A nanobody against a sigma-70 region 4 domain protein

A phenylalanine closes the target chain, and its ring lies beside a helix where small alanines alternate with larger, often polar side chains. This is the heart of our site, on an RNA polymerase sigma-70 region 4 domain-containing protein from Hoylesella. Every effect on binding here is estimated from modelled structures, and none has been tested by experiment.

The target sequence: MDALTAEMHAVLMHLGQNPGCISHRMEHYIEHIFHLLPADHETIALQYFGIFGKTAVPLDRLAETNGYSLETMAMQIETDLRRLAVTPEWQMVRQLIQF

The starting nanobody: EVQLVESGGGLVQPGGSLRLSCAASGRLFKIYSMAWYRQAPGKGRELVAGITSGGSTEYADSVKGRFTISRDNAKNTLYLQMNSLRPEDTAVYYCVALPVGVVSDLHSGYHLGSYWGQGTLVTVSS

Co-folded model of the target and the binder:
Amino acid sequence: MDALTAEMHAVLMHLGQNPGCISHRMEHYIEHIFHLLPADHETIALQYFGIFGKTAVPLDRLAETNGYSLETMAMQIETDLRRLAVTPEWQMVRQLIQF
Amino acid sequence: EVQLVESGGGLVQPGGSLRLSCAASGRLFKIYSMAWYRQAPGKGRELVAGITSGGSTEYADSVKGRFTISRDNAKNTLYLQMNSLRPEDTAVYYCVALPVGVVSDLHSGYHLGSYWGQGTLVTVSS
């Protein structure tokens, strides 16, 4: 993963493992960023991170459920994150988020 | 982007001590769990010690009571204090940053979004 995508990945993993670690306003803002993905991609990403009402699903189980190889599932998550990470919306999160 | 640079390795006699350091780059150090892995010649990489972002620690049975992991989030630094060193502790020691929050996940160093340093050699020999 490139650095910006990896940063976003780490933030979202932390959010999923530490509910309430950021303000409700920031959580709501991040949730809306995911609406920029196609609906099926959004659902898979939320399941991967275990955020916004989804229970975290291990990557291998997520791949199996969706009929993908582990490599393909990982590549979709990375590609979707890269797309979101470069948005003005995510750049605002990066500047304002505090843990 | 997390860059990890280990230091403090070297040659030491059995019974001696070393302190390994890992300098990390990036503003998100504190949300990563951190670990030390080691690889002896001809063997696979194994977890030595880990510390979660919340401060919980885990140790391999072979090092319990001898090694202490710690972190300083203000300095973006991970430490491993190694006491009572034995020849079987000879290995390349790697600093690892893992985007996980629980100690059980520290036993897999290959999580998506993990980072590895280049390693520092520790040789325990007379």

Numbering runs sequentially along each chain, without an antibody scheme. In the binder's CDR1 loop, I31 rests against that terminal phenylalanine, F99, and against target A10 and H14. Binder R27 and L28 meet target E7, and K30 hydrogen-bonds to the backbone of F99. From CDR3, P99 lies on target H9 and M13, the G101 backbone bonds to target Q17, and L112 reaches target M1 and H9. Each round alters the running best, which at first is this starting design.

Round 1. We begin with Y32→W/H111→F, in CDR1 and CDR3, and predicted binding stays about the same. Tryptophan covers target A10 as tyrosine did, and neither residue at 111 holds a steady contact. Elsewhere, binder P99 picks up target A10, while R27 loses its salt bridge to target E7 and L112 leaves target H9. We keep the starting design.

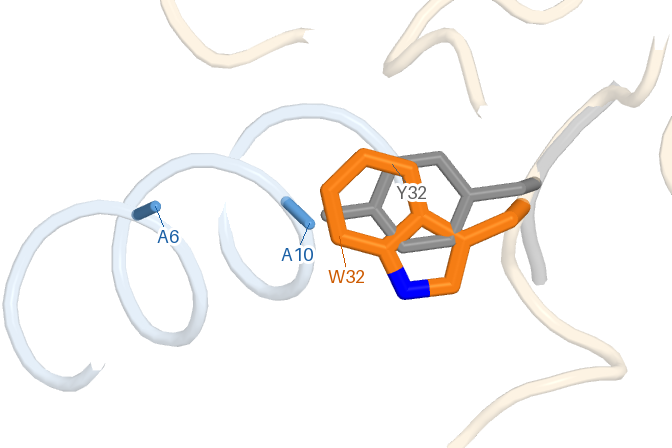
Y32→W beside target A6 and A10, with the old side chain gray, the new one orange and the target residues blue. These views use one predicted model apiece and draw its polar contacts as dashes; some don't hold up in repeat predictions, and the text doesn't count them.

Round 2. R27→E reverses a charge in CDR1 and is predicted to impair binding. The arginine pairs with target E7 and hydrogen-bonds to the backbone of target R94, despite the like charge nearby. Glutamate forms a salt bridge with R94 instead, but both original bonds go, as does the bond from binder K30 to target F99. One new charge pair apparently cannot repay those losses, so arginine stays.

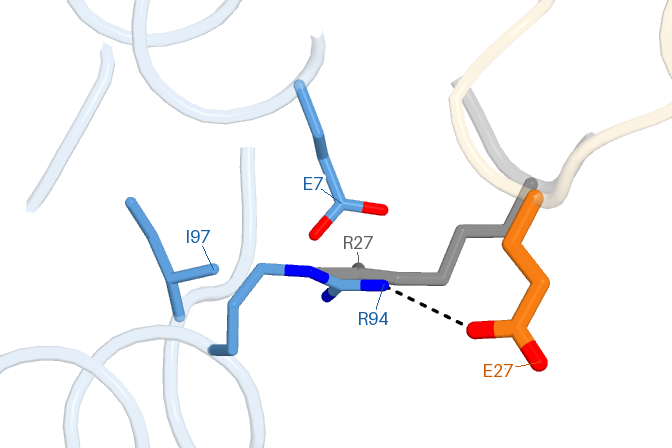
R27→E with target E7, R94 and I97.

Round 3. Y32→W, now alone, is predicted to be tolerated, with no clear change. Either ring lies against target A10. An alanine's small methyl group plausibly leaves room for both, and the larger indole finds no new partner. The running best is unchanged.

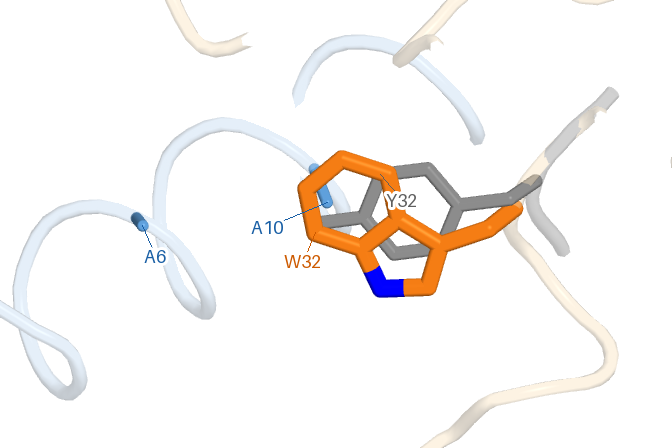
Y32→W near target A6 and A10.

Round 4. With H111→F alone, the modelled interaction is about as strong as before. This CDR3 position has no stable hold on the target as histidine or as phenylalanine. Binder P99 gains contact with target A10, and binder Y110 with target L59, but these bring no evident benefit and the replacement is left behind.

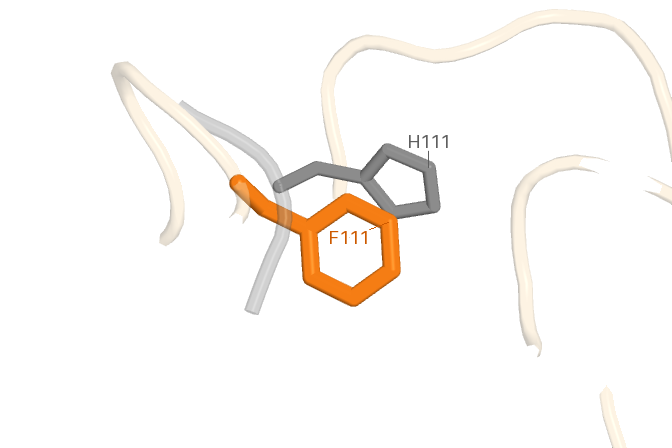
H111→F, with no target residue near enough to draw.

Round 5. K30→R/Y32→W, both in CDR1, gives a predicted gain. W32 sits on target A10 as the tyrosine did, while R30 only grazes target F99, whose backbone the lysine had bonded. These contacts do not explain the improvement. Since tryptophan alone was neutral, the arginine seems to matter, either by itself or together with it. Both replacements enter the running best.

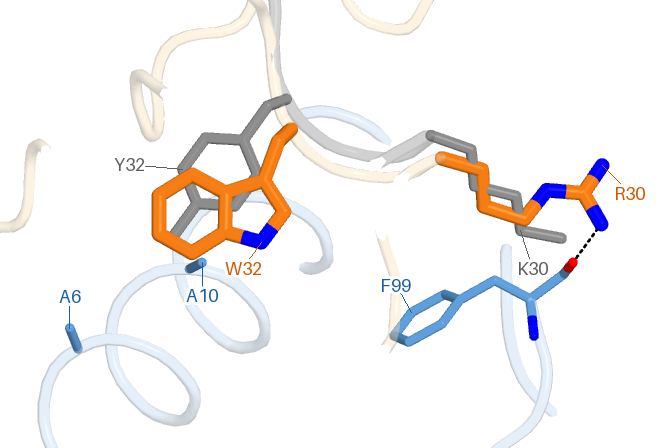
K30→R and Y32→W with target A6, A10 and F99.

Round 6. I31→E/Y115→F is predicted to be severely damaging. In the running best, I31 nestles among target A10, V11, H14 and F99, and Y115 in CDR3 leans on target A6. The variant cannot be placed reliably, so we have no new contacts to read. Burying a carboxylate among mostly nonpolar groups is a likely cost, though we cannot separate it from the loss of the tyrosine hydroxyl. Neither change is kept.

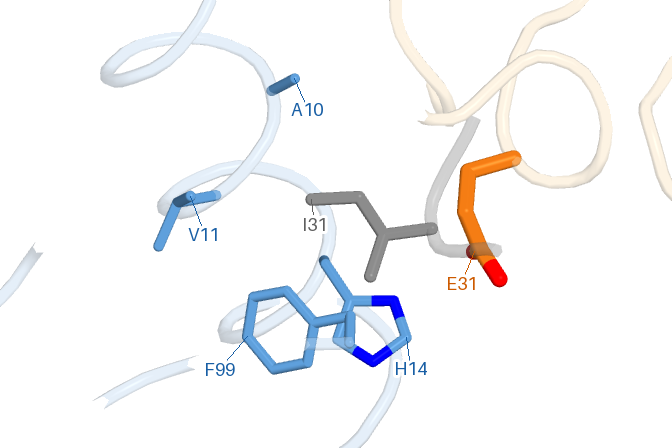
I31→E with target A10, V11, H14 and F99.

Round 7. For I31→L/H111→Y, the result is a large predicted loss. The original H111 only skims target H9, M13 and Y48, while I31 fills the patch beside target F99. Again the variant has no dependable binding arrangement. Leucine is just as nonpolar as isoleucine but branches differently, so the patch may be selective for shape. Alternatively, tyrosine may be too bulky at 111. We drop the pair without knowing which is responsible.

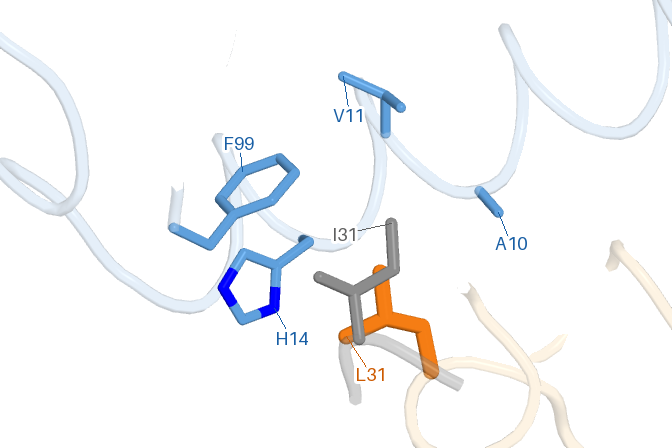
I31→L with target A10, V11, H14 and F99.

Round 8. L28→A/L112→F shrinks a CDR1 side chain and enlarges one in CDR3, and the modelled interaction gets weaker. Phenylalanine keeps target M1 and H9 and adds Y48, L59, A74, I77 and E78, while binder V2 meets target A3. But L28 had rested on target E7 and F99, and alanine scarcely reaches E7. The lost packing may outweigh the new, or the ring may crowd its surroundings. Wider contact need not mean a better design, and both leucines stay.

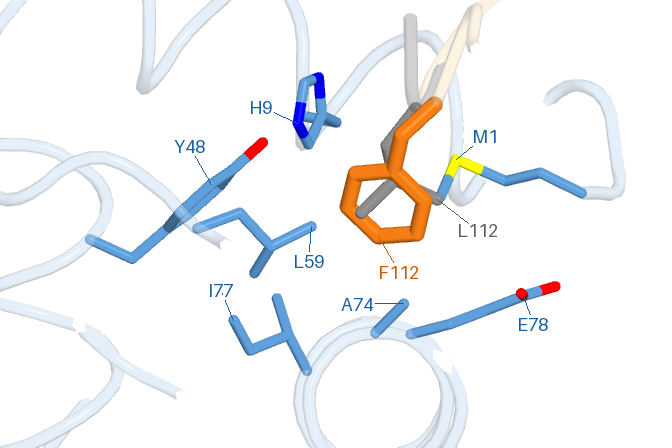
L112→F among target M1, H9, Y48, L59, A74, I77 and E78.

Round 9. Y115→I, at the end of CDR3, is predicted to improve binding. Tyrosine touches target A6, whereas isoleucine touches both A3 and A6. These alanines lie about a helical turn apart, and a compact, branched side chain may fit their methyl groups better than a phenol ring. Binder W32 also gains target E7, and V100 gains target H14 and Q17, although the G101 bond to Q17 is lost. We carry I115 forward.

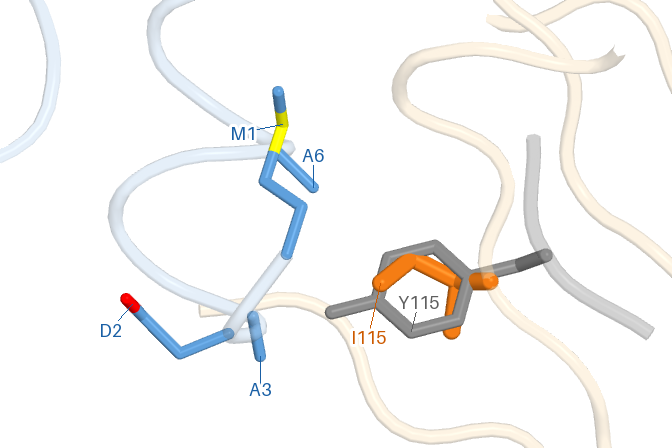
Y115→I beside target M1, D2, A3 and A6.

Round 10. The variant V100→L/L112→S, both in CDR3, is expected to be a much weaker binder. Position 100 gives up target H14 and Q17 for a glancing approach to H9 and M13. L112 had been seated against target M1, H9, Y48 and A74, and serine merely brushes M1 and E78. The whole binder shifts: P99 trades target M13 for a backbone hydrogen bond to H9, and binder E1 and I115 leave target A3. Lost nonpolar packing is a plausible cause, but either replacement could contribute, and both are discarded.

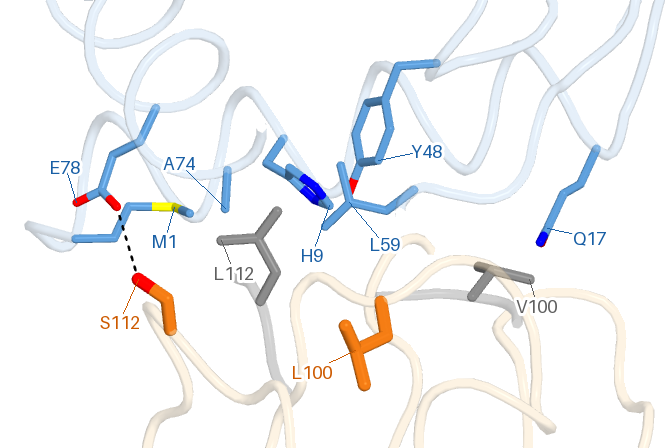
V100→L and L112→S with target M1, H9, Q17, Y48, L59, A74 and E78.

Round 11. L98→I/V102→R, also in CDR3, is predicted to be advantageous. Neither position makes sustained contact with the target, before or after. Around them, binder G101 recovers its backbone bond to target Q17, while W32, P99 and V100 release target E7, M13 and H14, respectively. An indirect effect on loop shape is possible, but the contacts offer no clear explanation. The two replacements join the running best together.

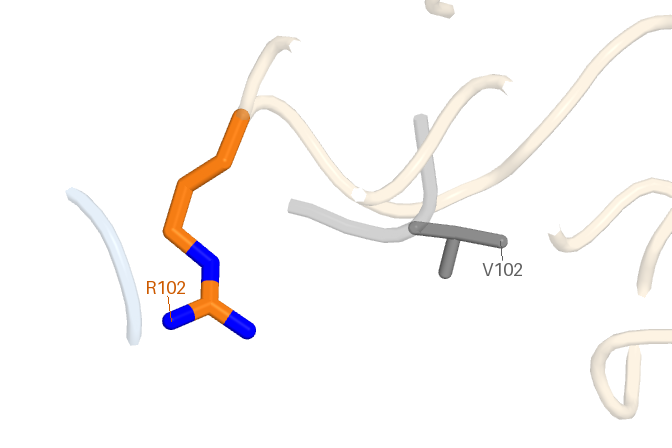
V102→R, with the old binder laid onto the new pose and no target residue close enough to draw.

Round 12. L112→V leaves predicted binding essentially level. The shorter valine retains target H9 but no longer reaches M1 or A74. This suggests that those contacts are dispensable as long as a nonpolar group remains against H9. The running best keeps its leucine.

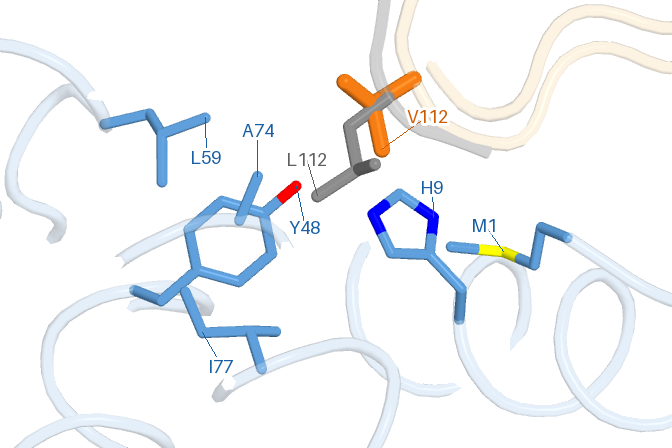
L112→V with target M1, H9, Y48, L59, A74 and I77.

Round 13. L28→I/D105→Y brings a predicted loss. Isoleucine contacts target E7 and F99 just as leucine does. In CDR3, D105 lightly touches target Q17, and tyrosine finds no lasting partner. So little changes that the contacts leave the cause open: it could be the branching at 28 or the exchange of a charge for a ring at 105. Neither is retained.

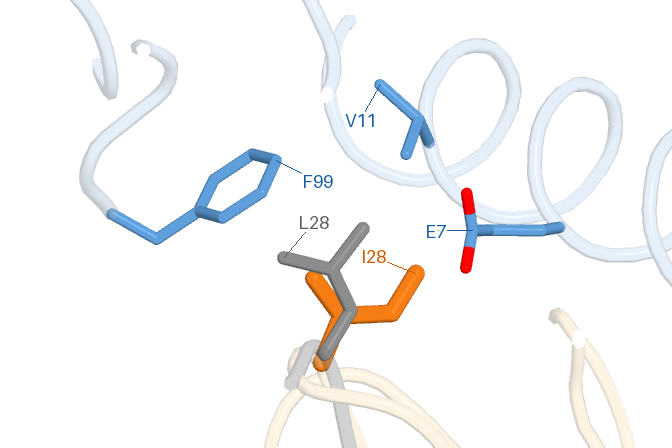
L28→I beside target E7, V11 and F99.

Round 14. With L112→K, the modelled interaction gets far weaker. Lysine forms a salt bridge with target E78 but abandons M1, H9 and A74. Binder W32, S53 and P99 gain contacts with target E7, H14 and H9, respectively, while L28 loses target F99 and G101 loses its bond to target Q17. This single replacement, set beside the tolerated valine, suggests that position 112 needs nonpolar packing more than a charge pair. Leucine stays.

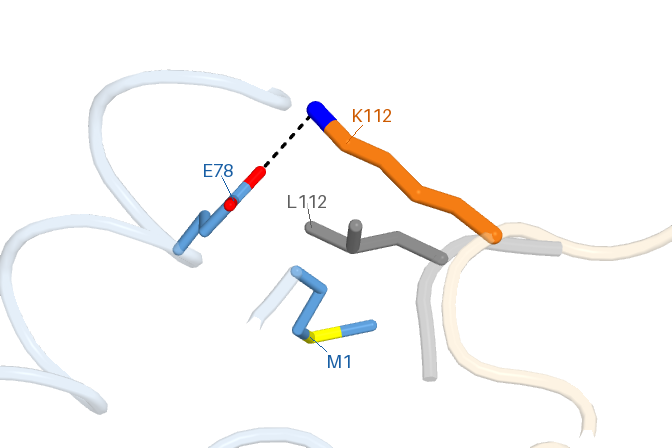
L112→K with target M1 and E78, the old binder laid onto the new pose.

Round 15. I31→R/D105→M is predicted to impair binding greatly. The running best has I31 against target A10, V11, H14 and F99, and D105 at the fringe of target Q17, but the variant yields no trustworthy placement. A long, charged arginine probably suits the isoleucine's snug patch poorly, although the methionine may share the blame. We set both aside.

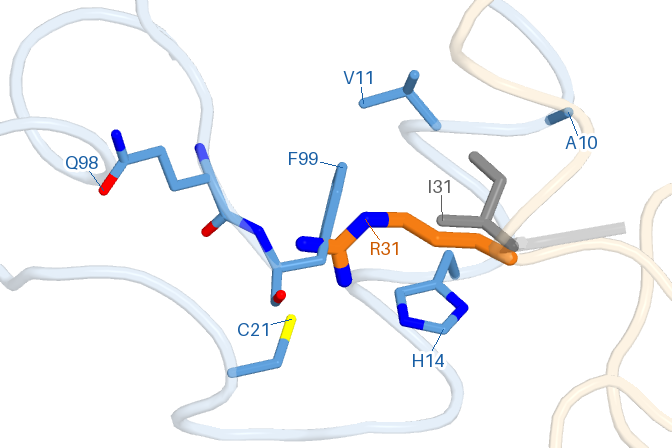
I31→R laid onto the earlier design's pose, with target A10, V11, H14, C21, Q98 and F99.

Round 16. G101→N, in CDR3, is predicted to be tolerated, without a clear gain. Asparagine preserves the backbone hydrogen bond to target Q17 and adds one from its side chain, and binder E1 forms a salt bridge with target R94. Polar groups must shed water to pair up, which may cancel the benefit. Glycine remains.

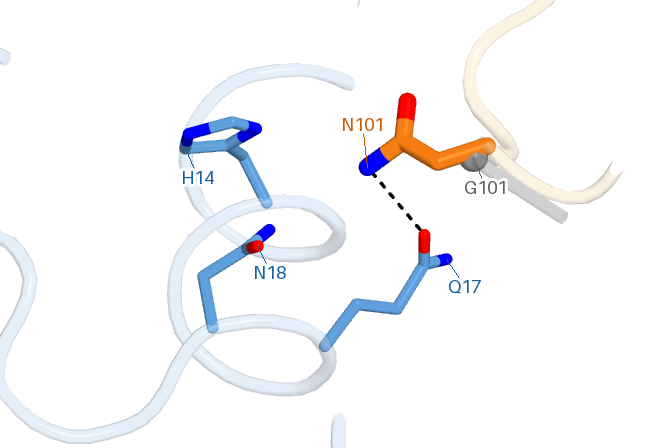
G101→N near target H14, Q17 and N18.

The best design overall comes from round 11. It carries K30→R/Y32→W/L98→I/V102→R/Y115→I, has a confidently modelled interface, and is expected to be a far stronger binder than the start.

Its sequence: EVQLVESGGGLVQPGGSLRLSCAASGRLFRIWSMAWYRQAPGKGRELVAGITSGGSTEYADSVKGRFTISRDNAKNTLYLQMNSLRPEDTAVYYCVAIPVGRVSDLHSGYHLGSIWGQGTLVTVSS

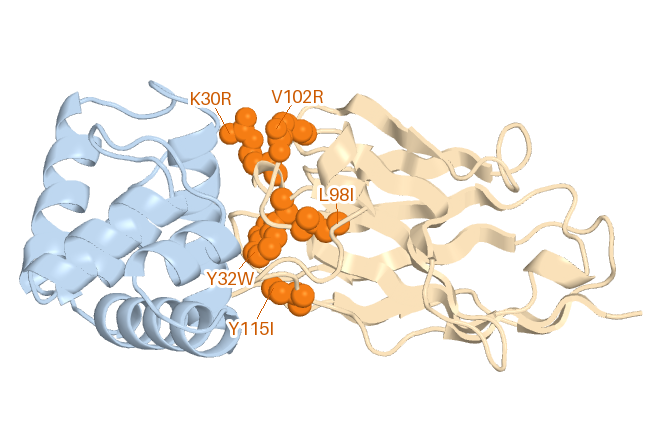
The whole final complex, with the target pale blue, the binder pale orange and the side chains that differ from the start as orange spheres.

So what does this target want? The predictions favor well-fitted nonpolar side chains along its first helix. In CDR1, that means isoleucine at 31 against target A10, V11, H14 and F99, leucine at 28 against target E7 and F99, and an aromatic ring at 32 over target A10. Every variant altering 28 or 31 is predicted to lose ground, though each also carries a second replacement. In CDR3, the predictions favor isoleucine over tyrosine at 115, near target A6, and leucine or valine at 112 against target H9, with P99 and V100 lying along the same helix.

Around this core, they favor arginines at binder 27 and 30, which bond to the backbone near the target's end, and a backbone bond from position 101 to target Q17. Binder I98 and R102 are favored as a pair, without steady contact. The predictions argue against glutamate at 27 and lysine at 112 and, less directly, against a charge at 31, alanine at 28 or serine at 112. Above all, they discourage trading established packing or hydrogen bonds for a new salt bridge.